# Walking a nanobody across a polar helical face

The target is a DUF4398 domain-containing protein from Archaea, and the binder is a nanobody. The site is a surface built from helices. Small and greasy side chains lie among acids, lysines and tyrosines, so a binder must bury nonpolar surface without leaving charged or polar groups badly matched. No laboratory measurements stand behind what follows: structures and binding effects alike are computational predictions.

Target sequence: MADEKGGKQMAAFLIKKGDYLSGLAVTHAQSAEHEKAKKLYLQAASWYKKAGAEEKKKGAISLAREQASLEQEADK

Starting binder sequence: QVQLVESGGGSVQAGGSLRLSCAASGRTFSYYNMAWFRQAPGKERENVAVITWSGDKTYYAESVKGRFTISRDNAKNTVYLQMNSLKPEDTAVYYCAATVSFEGGLRRPERYAYWGQGTQVTVSS

Backbone model:
């Protein structure tokens, strides 16, 4: 059982990391920097996965897919 | 990314009610925190209400608490603002806004990435 004493504190820390990256992704998305936003959402999803935050992970992946679609639209 | 379109604004007498709707595009609506803001002539835009992405938390400006109710229907991709006991000081353009997960500050307008064009609410005395 790795990280037994810090398990809940570690999960909260990992969620905060994901939240920070999601916030950066939004800023890039607002600037139409869709590839950067996509990558940041996927990084956020990875942190959420480590935290066991499955609903936040699913959300970040969905937002990354949305950015990928917007990148394709921008290339037309 | 989400496009937001408000509706339901209009003119009403003091004491009346209105229900604003905010229709959202896309399949990611359920992952956005949603809020209503308003801006009266000569004033800064202010938060009216917030509902979190999960719907488990709501926040209200003190000036509207007890009179306004924010809600969401994720099946319809819609956020609502029920406004009861309306007062002339509620007159403003009302904006729907959306953002992704943030650690706090959901009442600050700079937290919100996506905005509707606004709907006018006018309350006559």
């Amino acid at each position: 059982m790795a990280d037994e004493k810090g398990g809940k504190q570690m999960a909260a820390f990992l969620i905060k990391k994901g939240d920070y990256l999601s916030g950066l992704a939004v800023t890039h998305a607002q600037s139409a920097e869709h590839e950067k936003a996509k990558k940041l959402y996927l990084q956020a999803a990875s942190w959420y996965k480590k935290a066991g935050a499955e609903e936040k992970k699913k959300g970040a992946i969905s937002l990354a897919r949305e950015q990928a679609s917007l990148e394709q639209e921008a290339d037309k | 990314q989400v496009q937001l379109v408000e509706s339901g604004g209009g003119s009403v007498q003091a004491g009346g009610s209105l229900r604003l709707s905010c229709a959202a595009s896309g399949r990611t609506f359920s992952y956005y925190n949603m809020a209503w803001f308003r801006q009266a002539p000569g004033k800064e835009r202010e938060n009216v209400a917030v509902i979190t992405w999960s719907g488990d938390k709501t926040y209200y400006a003190e000036s509207v608490k007890g009179r306004f109710t924010i809600s969401r229907d994720n099946a319809k991709n819609t956020v609502y603002l029920q406004m009861n006991s309306l007062k002339p000081e509620d007159t403003a353009v009302y904006y729907c806004a959306a953002t992704v997960s943030f650690e706090g500050g959901l009442r600050r307008p700079e937290r919100y990435a996506y905005w509707g064009q606004g709907t006018q609410v006018t309350v006559s005395s």

Numbering runs sequentially along each chain as shown. In the starting model, binder residues Tyr31 and Tyr32 in CDR1 lie against the target's Lys58, Gly59, Ser62 and Leu63. Trp53 in CDR2 covers target Glu55 and Lys56. The long CDR3 reaches target residues Ser22, Gly23, Val26, Gln30 and Tyr41. Each variant below is compared with the current lead, the best design so far.

## Tyr114Met

The Tyr114Met substitution is predicted to reduce affinity for the target, so the starting design remains the current lead. Tyr114, late in the binder's CDR3, only grazes target Ala29. With methionine the model does not settle on a trustworthy placement, so there are no new contacts to compare. The replacement gives up an aromatic ring and its hydroxyl, but the contacts do not explain the loss.

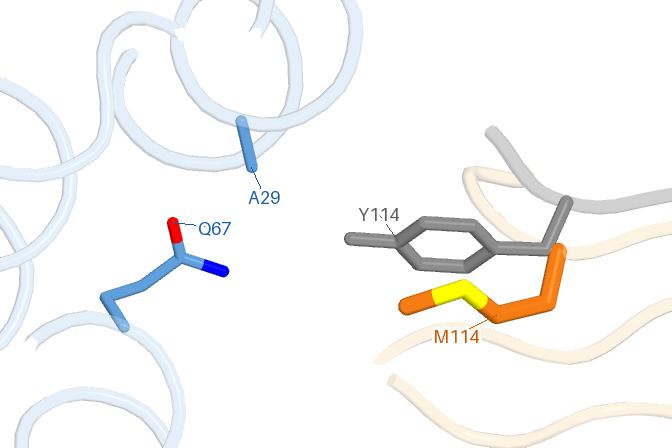
Tyr114Met in the binder's CDR3, old side chain gray and new one orange, with target residues Ala29 and Gln67 in blue. The close-ups each come from a single predicted structure, whose polar contacts are dashed; the text goes by what most predictions agree on, which may be fewer bonds.

## Ser101Ala + Ala113Gln

The combined effect of Ser101Ala and Ala113Gln on binding is predicted to be detrimental, and neither is kept. Both sites are in CDR3. In the lead, Ser101 hydrogen-bonds to target Lys56, while Ala113 touches Val26 and Gln30 and makes a backbone hydrogen bond to Gln30. The variant has no reliable pose. Alanine cannot replace serine's side-chain hydrogen bond, which may contribute, but the pair cannot be untangled here.

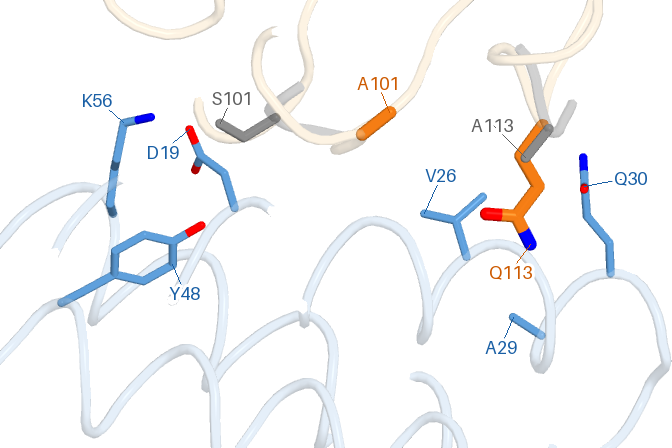
Ser101Ala and Ala113Gln, shown with target residues Asp19, Val26, Ala29, Gln30, Tyr48 and Lys56.

## Val100Gly + Glu103Asp

Together, Val100Gly and Glu103Asp are expected to improve binding by a large margin, and both carry forward in the new lead. Val100, in CDR3, packs against target Ser22, Val26, Tyr41 and Leu63. Gly100 gives up that packing for a backbone hydrogen bond to Tyr41. Asp103 now rests against target Asp19, which Glu103 hardly met. Nearby, Phe102 gains a backbone hydrogen bond to Ser22 and contact with Leu63. Perhaps the smaller residue lets the loop sit closer, but the gain belongs to the pair.

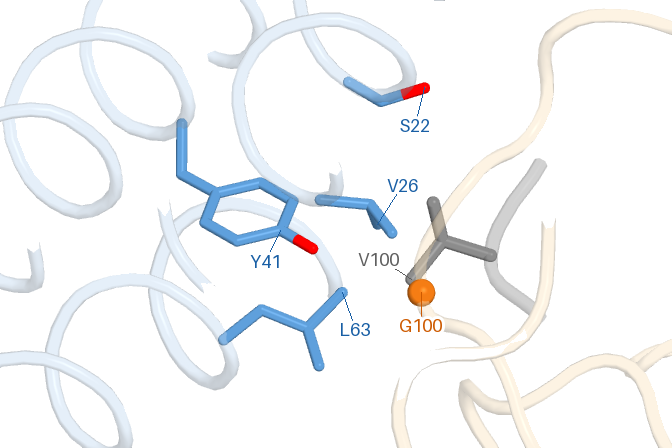
Val100Gly, shown with target residues Ser22, Val26, Tyr41 and Leu63.

## Gly100Phe

The complex formed by the target and the binder bearing Gly100Phe is likely much looser than with the current lead, which stands. The new ring touches far more of the target: Ser22, Tyr48, Lys56, Gly59, Ala60 and Leu63. Yet the backbone hydrogen bond to Tyr41 disappears, and Thr28 and Tyr31 in the binder's CDR1 lose contacts with Ser62. A plausible reading is that so bulky a side chain pushes its neighbors out of place.

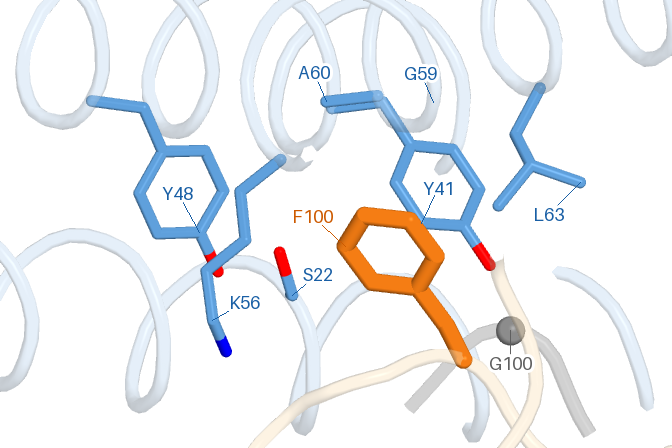
Gly100Phe, shown with target residues Ser22, Tyr41, Tyr48, Lys56, Gly59, Ala60 and Leu63.

## Thr28Arg

With Thr28Arg, the binder is predicted to bind the target far less readily, and threonine stays. Thr28, in CDR1, touches target Ser62 and Glu66 and hydrogen-bonds to Glu66. An arginine facing a glutamate looks attractive on charge alone, but the model finds no dependable pose for it. The loss of threonine's small, polar contact may matter; the contacts cannot say why the penalty is so large.

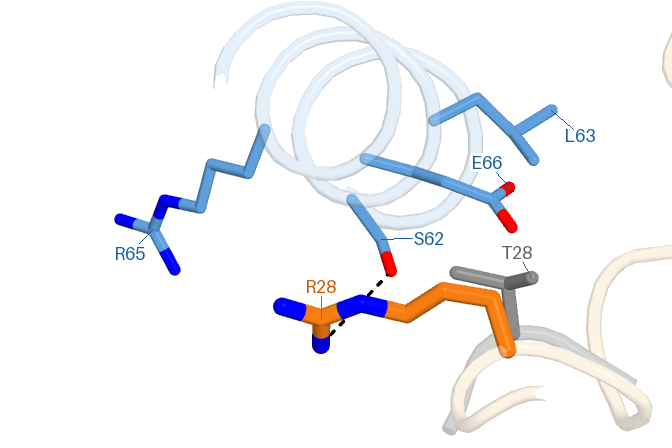
Thr28Arg in CDR1, shown with target residues Ser62, Leu63, Arg65 and Glu66.

## Tyr32Ser

The Tyr32Ser substitution is predicted to reduce affinity for the target strongly, and the lead is unchanged. Tyr32, in CDR1, does two jobs: its ring covers target Leu63, and it hydrogen-bonds to Glu66. Ser32 holds no steady contact. Phe102 picks up Gly59, but the backbone hydrogen bond from Gly100 to Tyr41 is lost. Serine is probably too small to cover the leucine as tyrosine does.

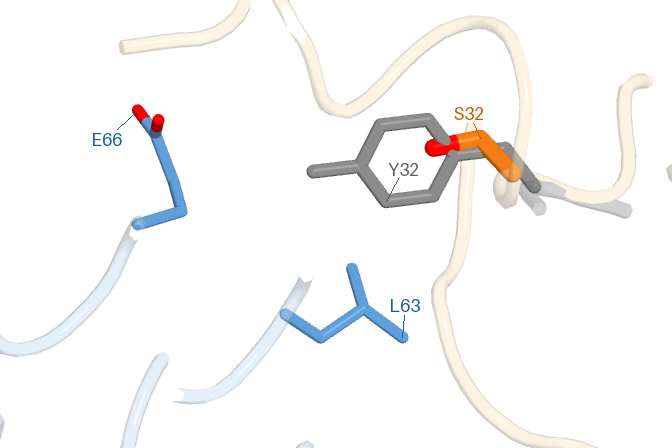
Tyr32Ser in CDR1, shown with target residues Leu63 and Glu66.

## Asp103Phe

The effect of Asp103Phe on binding is predicted to be detrimental, so aspartate remains. In CDR3, Asp103 lies against target Asp19; Phe103 keeps that contact and adds Tyr20. More contact does not bring a better prediction here, possibly because a nonpolar ring suits the surroundings of a charged aspartate poorly.

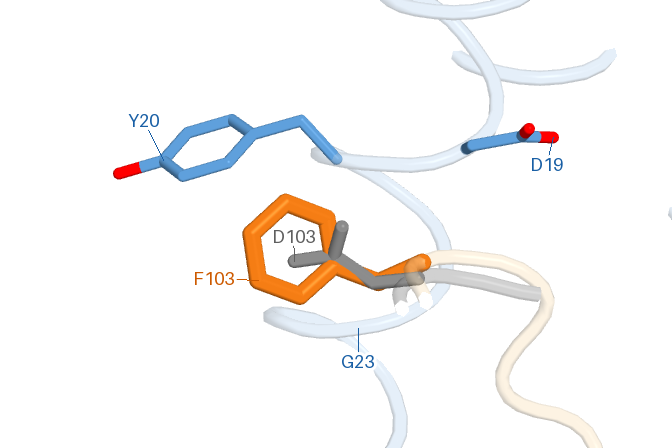
Asp103Phe in CDR3, shown with target residues Asp19, Tyr20 and Gly23.

## Arg111Lys

Arg111Lys is expected to improve binding, and Lys111 joins the current lead. The residue sits late in CDR3, where arginine and lysine alike make only marginal contact with target Val26 and Gln30. The replacement keeps the positive charge on a different end group. Nothing in the contacts accounts for the gain.

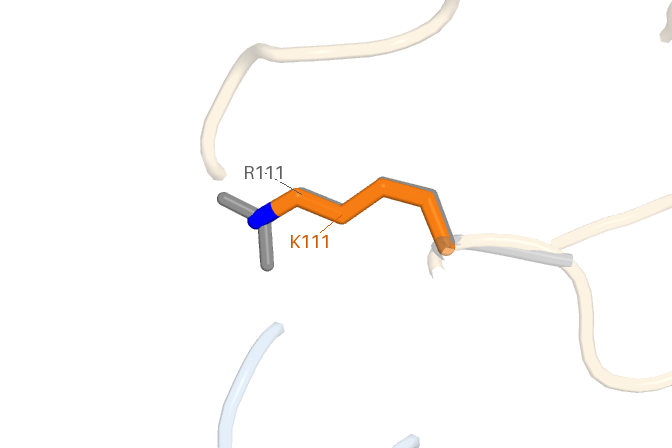
Arg111Lys in CDR3, with no target residue close enough to be drawn.

## Ser101Thr

The complex formed by the target and the binder bearing Ser101Thr is likely no different from that of the current lead, which keeps serine. Ser101, in CDR3, packs on target Val26. Thr101 instead hydrogen-bonds to Ser22 and to the backbone of Gly23. Phe102 gains Tyr48 and Lys56, while Asp103 loses Tyr20. Threonine retains serine's hydroxyl, and the gains and losses may roughly cancel.

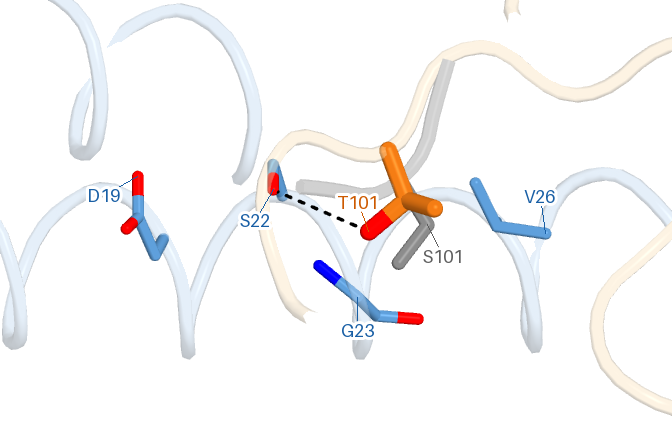
Ser101Thr in CDR3, shown with target residues Asp19, Ser22, Gly23 and Val26.

## Ala113Gln

With Ala113Gln alone, the binder is predicted to bind the target more readily, and Gln113 enters the lead. Ala113 has only slight contact with target Val26 and Gln30; the longer glutamine packs on Val26. Extra reach is a reasonable explanation. The same replacement appeared earlier in a losing pair, but there it came with Ser101Ala and on a different lead.

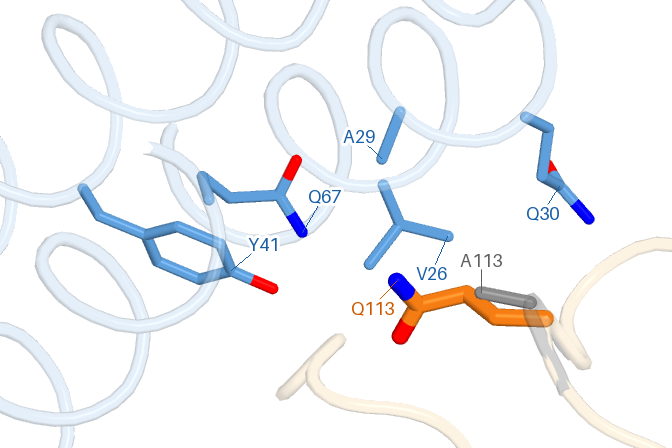
Ala113Gln in CDR3, shown with target residues Val26, Ala29, Gln30, Tyr41 and Gln67.

## Ser54Phe

The Ser54Phe substitution is predicted to enhance affinity for the target, and Phe54 is carried forward. Ser54, in CDR2, has no steady contact with the target. Phe54 covers Glu55 and Lys56, next to the area held by the binder's Trp53. Elsewhere, Gln1 regains contact with target Leu70 and Phe102 gains Gly59, while Asp103 loses Tyr20. The likely benefit is a large ring covering surface that serine leaves open.

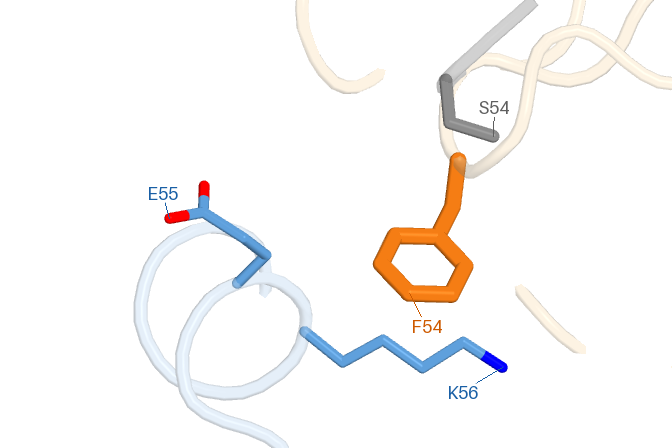
Ser54Phe in CDR2, shown with target residues Glu55 and Lys56.

## Asp103Phe, with Phe54 in place

The effect of Asp103Phe on binding is again predicted to be detrimental, and Asp103 stays. As before, the ring touches target Asp19 and Tyr20. This time Gln1 loses Leu70 and Phe102 loses Gly59. The earlier inference still fits: a nonpolar ring seems a poor match beside this acid, even on an improved lead.

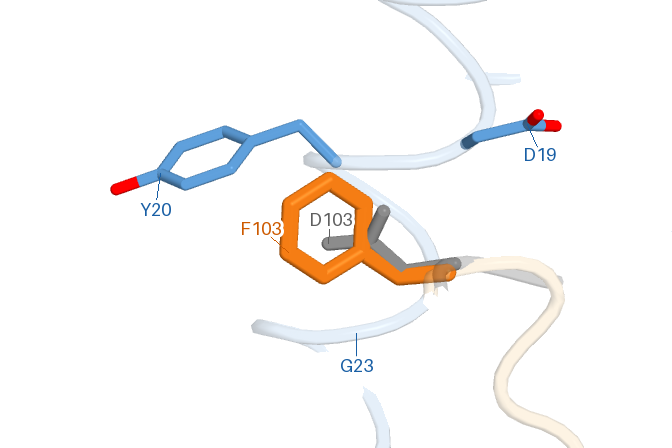
Asp103Phe on the lead containing Phe54, shown with target residues Asp19, Tyr20 and Gly23.

## Thr28Arg + Gln113Val

Thr28Arg and Gln113Val together are expected to weaken binding greatly, and neither is retained. In this lead, Thr28 just grazes target Glu66, and Arg28 makes no steady contact, although the neighboring Arg27 now reaches Glu66. Val113 packs on both Val26 and Gln30, while Gln1 loses Leu70. Thr28Arg also fared very poorly alone, so it is a reasonable suspect, but valine's own effect remains unknown.

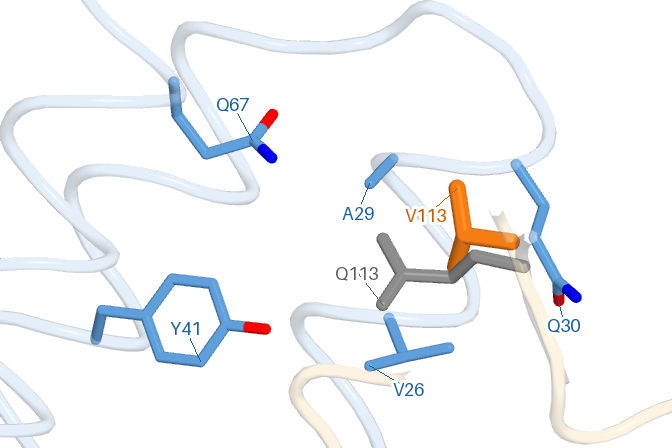
Gln113Val in CDR3, shown with target residues Val26, Ala29, Gln30, Tyr41 and Gln67.

## Ser101Ala

The complex formed by the target and the binder bearing Ser101Ala alone is likely looser than with the current lead, so serine remains. Ala101 still packs on target Val26, and the only recorded loss is Phe102's contact with Gly59. The missing hydroxyl is the simplest suspect, since threonine, which keeps one, is predicted to be neutral. The contacts themselves show little.

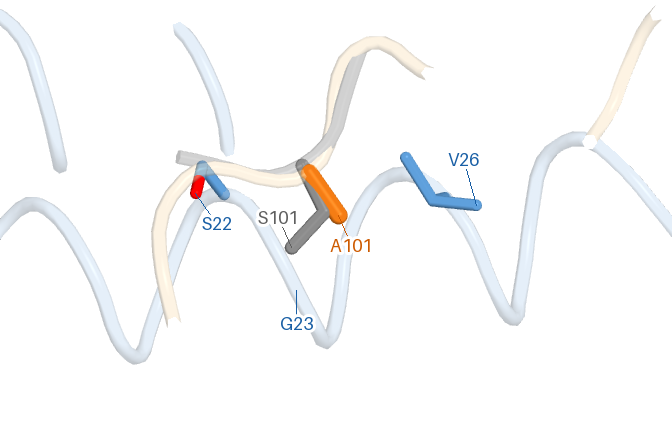
Ser101Ala in CDR3, shown with target residues Ser22, Gly23 and Val26.

## Phe54Tyr

With Phe54Tyr, the binder is predicted to bind the target as before, and phenylalanine is kept. Both residues pack on target Glu55 and Lys56 from CDR2. The shared aromatic ring probably does the main work, with the added hydroxyl making little difference.

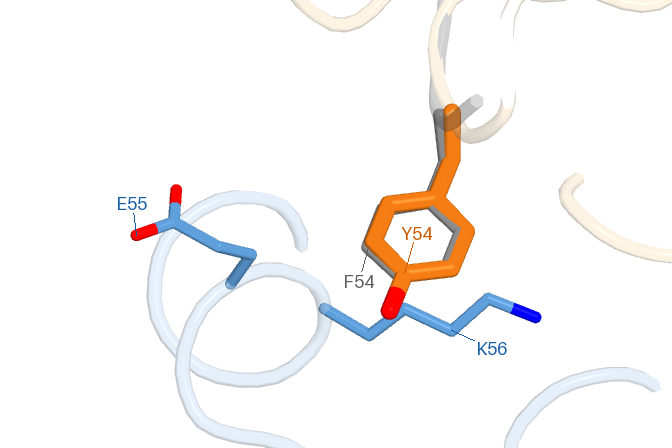
Phe54Tyr in CDR2, shown with target residues Glu55 and Lys56.

## Tyr31Glu

The Tyr31Glu substitution is predicted to reduce affinity for the target severely, and the lead is unchanged. Tyr31, in CDR1, spreads over target Lys58, Gly59, Ser62 and Leu63. Glutamate might seem suited to the lysine, but the variant has no dependable pose. It offers no ring to cover the glycine and leucine, which is the likeliest cost.

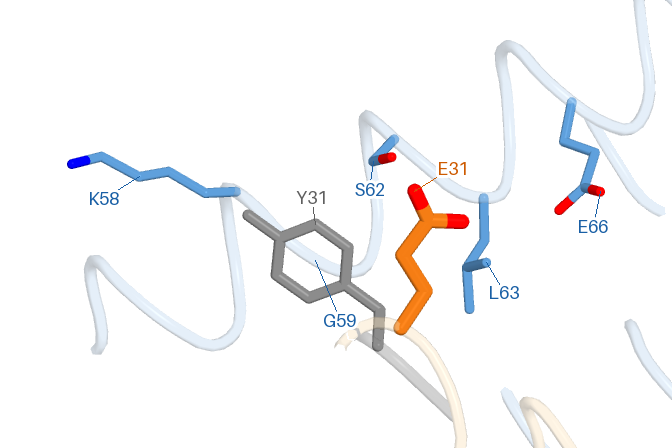
Tyr31Glu, laid onto the earlier design's pose, with target residues Lys58, Gly59, Ser62, Leu63 and Glu66.

## Phe102Asn

The effect of Phe102Asn on binding is predicted to be detrimental, and Phe102 stays. This CDR3 ring packs on target Asp19, Ser22, Tyr48, Gly59, Ala60 and Leu63. Asn102 keeps only Asp19 and the backbone hydrogen bond to Ser22, and Gln1 loses Leu70. A small polar side chain likely cannot fill the space the ring occupies.

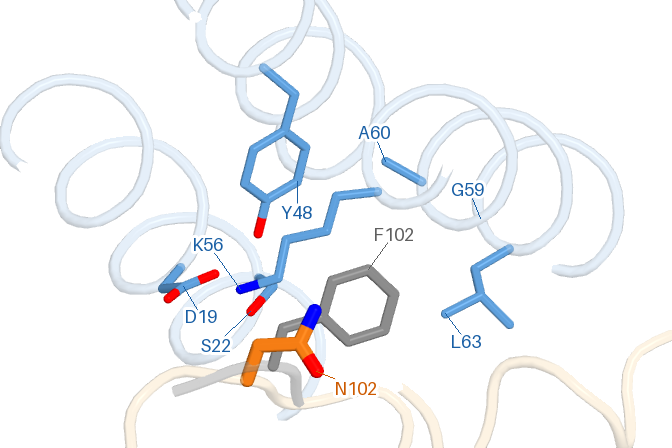
Phe102Asn in CDR3, shown with target residues Asp19, Ser22, Tyr48, Lys56, Gly59, Ala60 and Leu63.

## Ser101Gly

Ser101Gly is expected to weaken binding greatly, and the lead keeps serine. Gly101 merely brushes target Ser22, Val26 and Tyr41. Asp103 shifts from Asp19 to Gly23, Phe54 loses Lys56, and Phe102 loses Gly59. Glycine has neither the hydroxyl nor any side chain to pack, which may explain why it is predicted to fare worse than alanine.

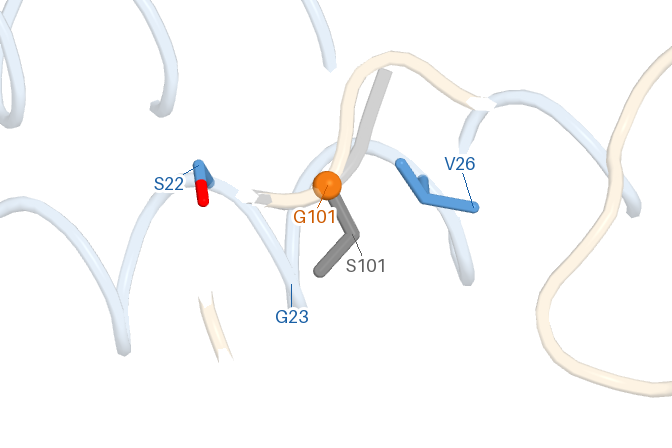
Ser101Gly in CDR3, shown with target residues Ser22, Gly23 and Val26.

## The best design

The best design is the lead carrying Ser54Phe, Val100Gly, Glu103Asp, Arg111Lys and Ala113Gln. It is predicted to bind far more tightly than the starting design, and its modelled interface is confident.

Best binder sequence: QVQLVESGGGSVQAGGSLRLSCAASGRTFSYYNMAWFRQAPGKERENVAVITWFGDKTYYAESVKGRFTISRDNAKNTVYLQMNSLKPEDTAVYYCAATGSFDGGLRRPEKYQYWGQGTQVTVSS

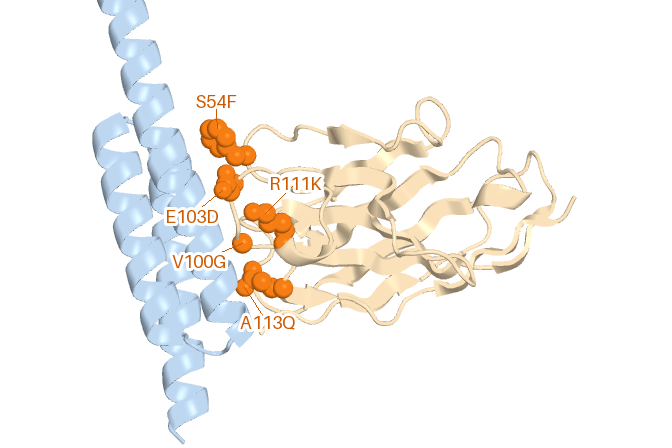
The whole complex, target pale blue and binder pale orange, with the side chains that differ from the start as orange spheres.

## What this target wants from a binder

The predictions favor aromatic side chains over the nonpolar patches. Tyr31 and Tyr32 in CDR1 cover the area around target Leu63, and Phe102 in CDR3 reaches from Asp19 to Leu63; the polar replacements tried at these positions all lose. Position 54 favors a ring against target Glu55 and Lys56, with phenylalanine and tyrosine about equal.

Between these anchors, CDR3 needs restraint. Gly100 leaves room for a backbone hydrogen bond to target Tyr41, and phenylalanine there is costly. Position 101 favors a small side chain with a hydroxyl: serine and threonine are level, alanine is worse and glycine much worse. At 103, aspartate is preferred to phenylalanine, though its advantage over glutamate was seen only alongside Val100Gly. Gln113 is favored over alanine for its contact with Val26; valine is unresolved. Lys111 is favored over arginine, for no visible reason.

Avoid arginine at position 28, despite the nearby Glu66, and methionine at 114. Above all, do not judge a replacement by contact count or opposite charges alone: on this surface, the predictions reward side chains that fit without disturbing their neighbors.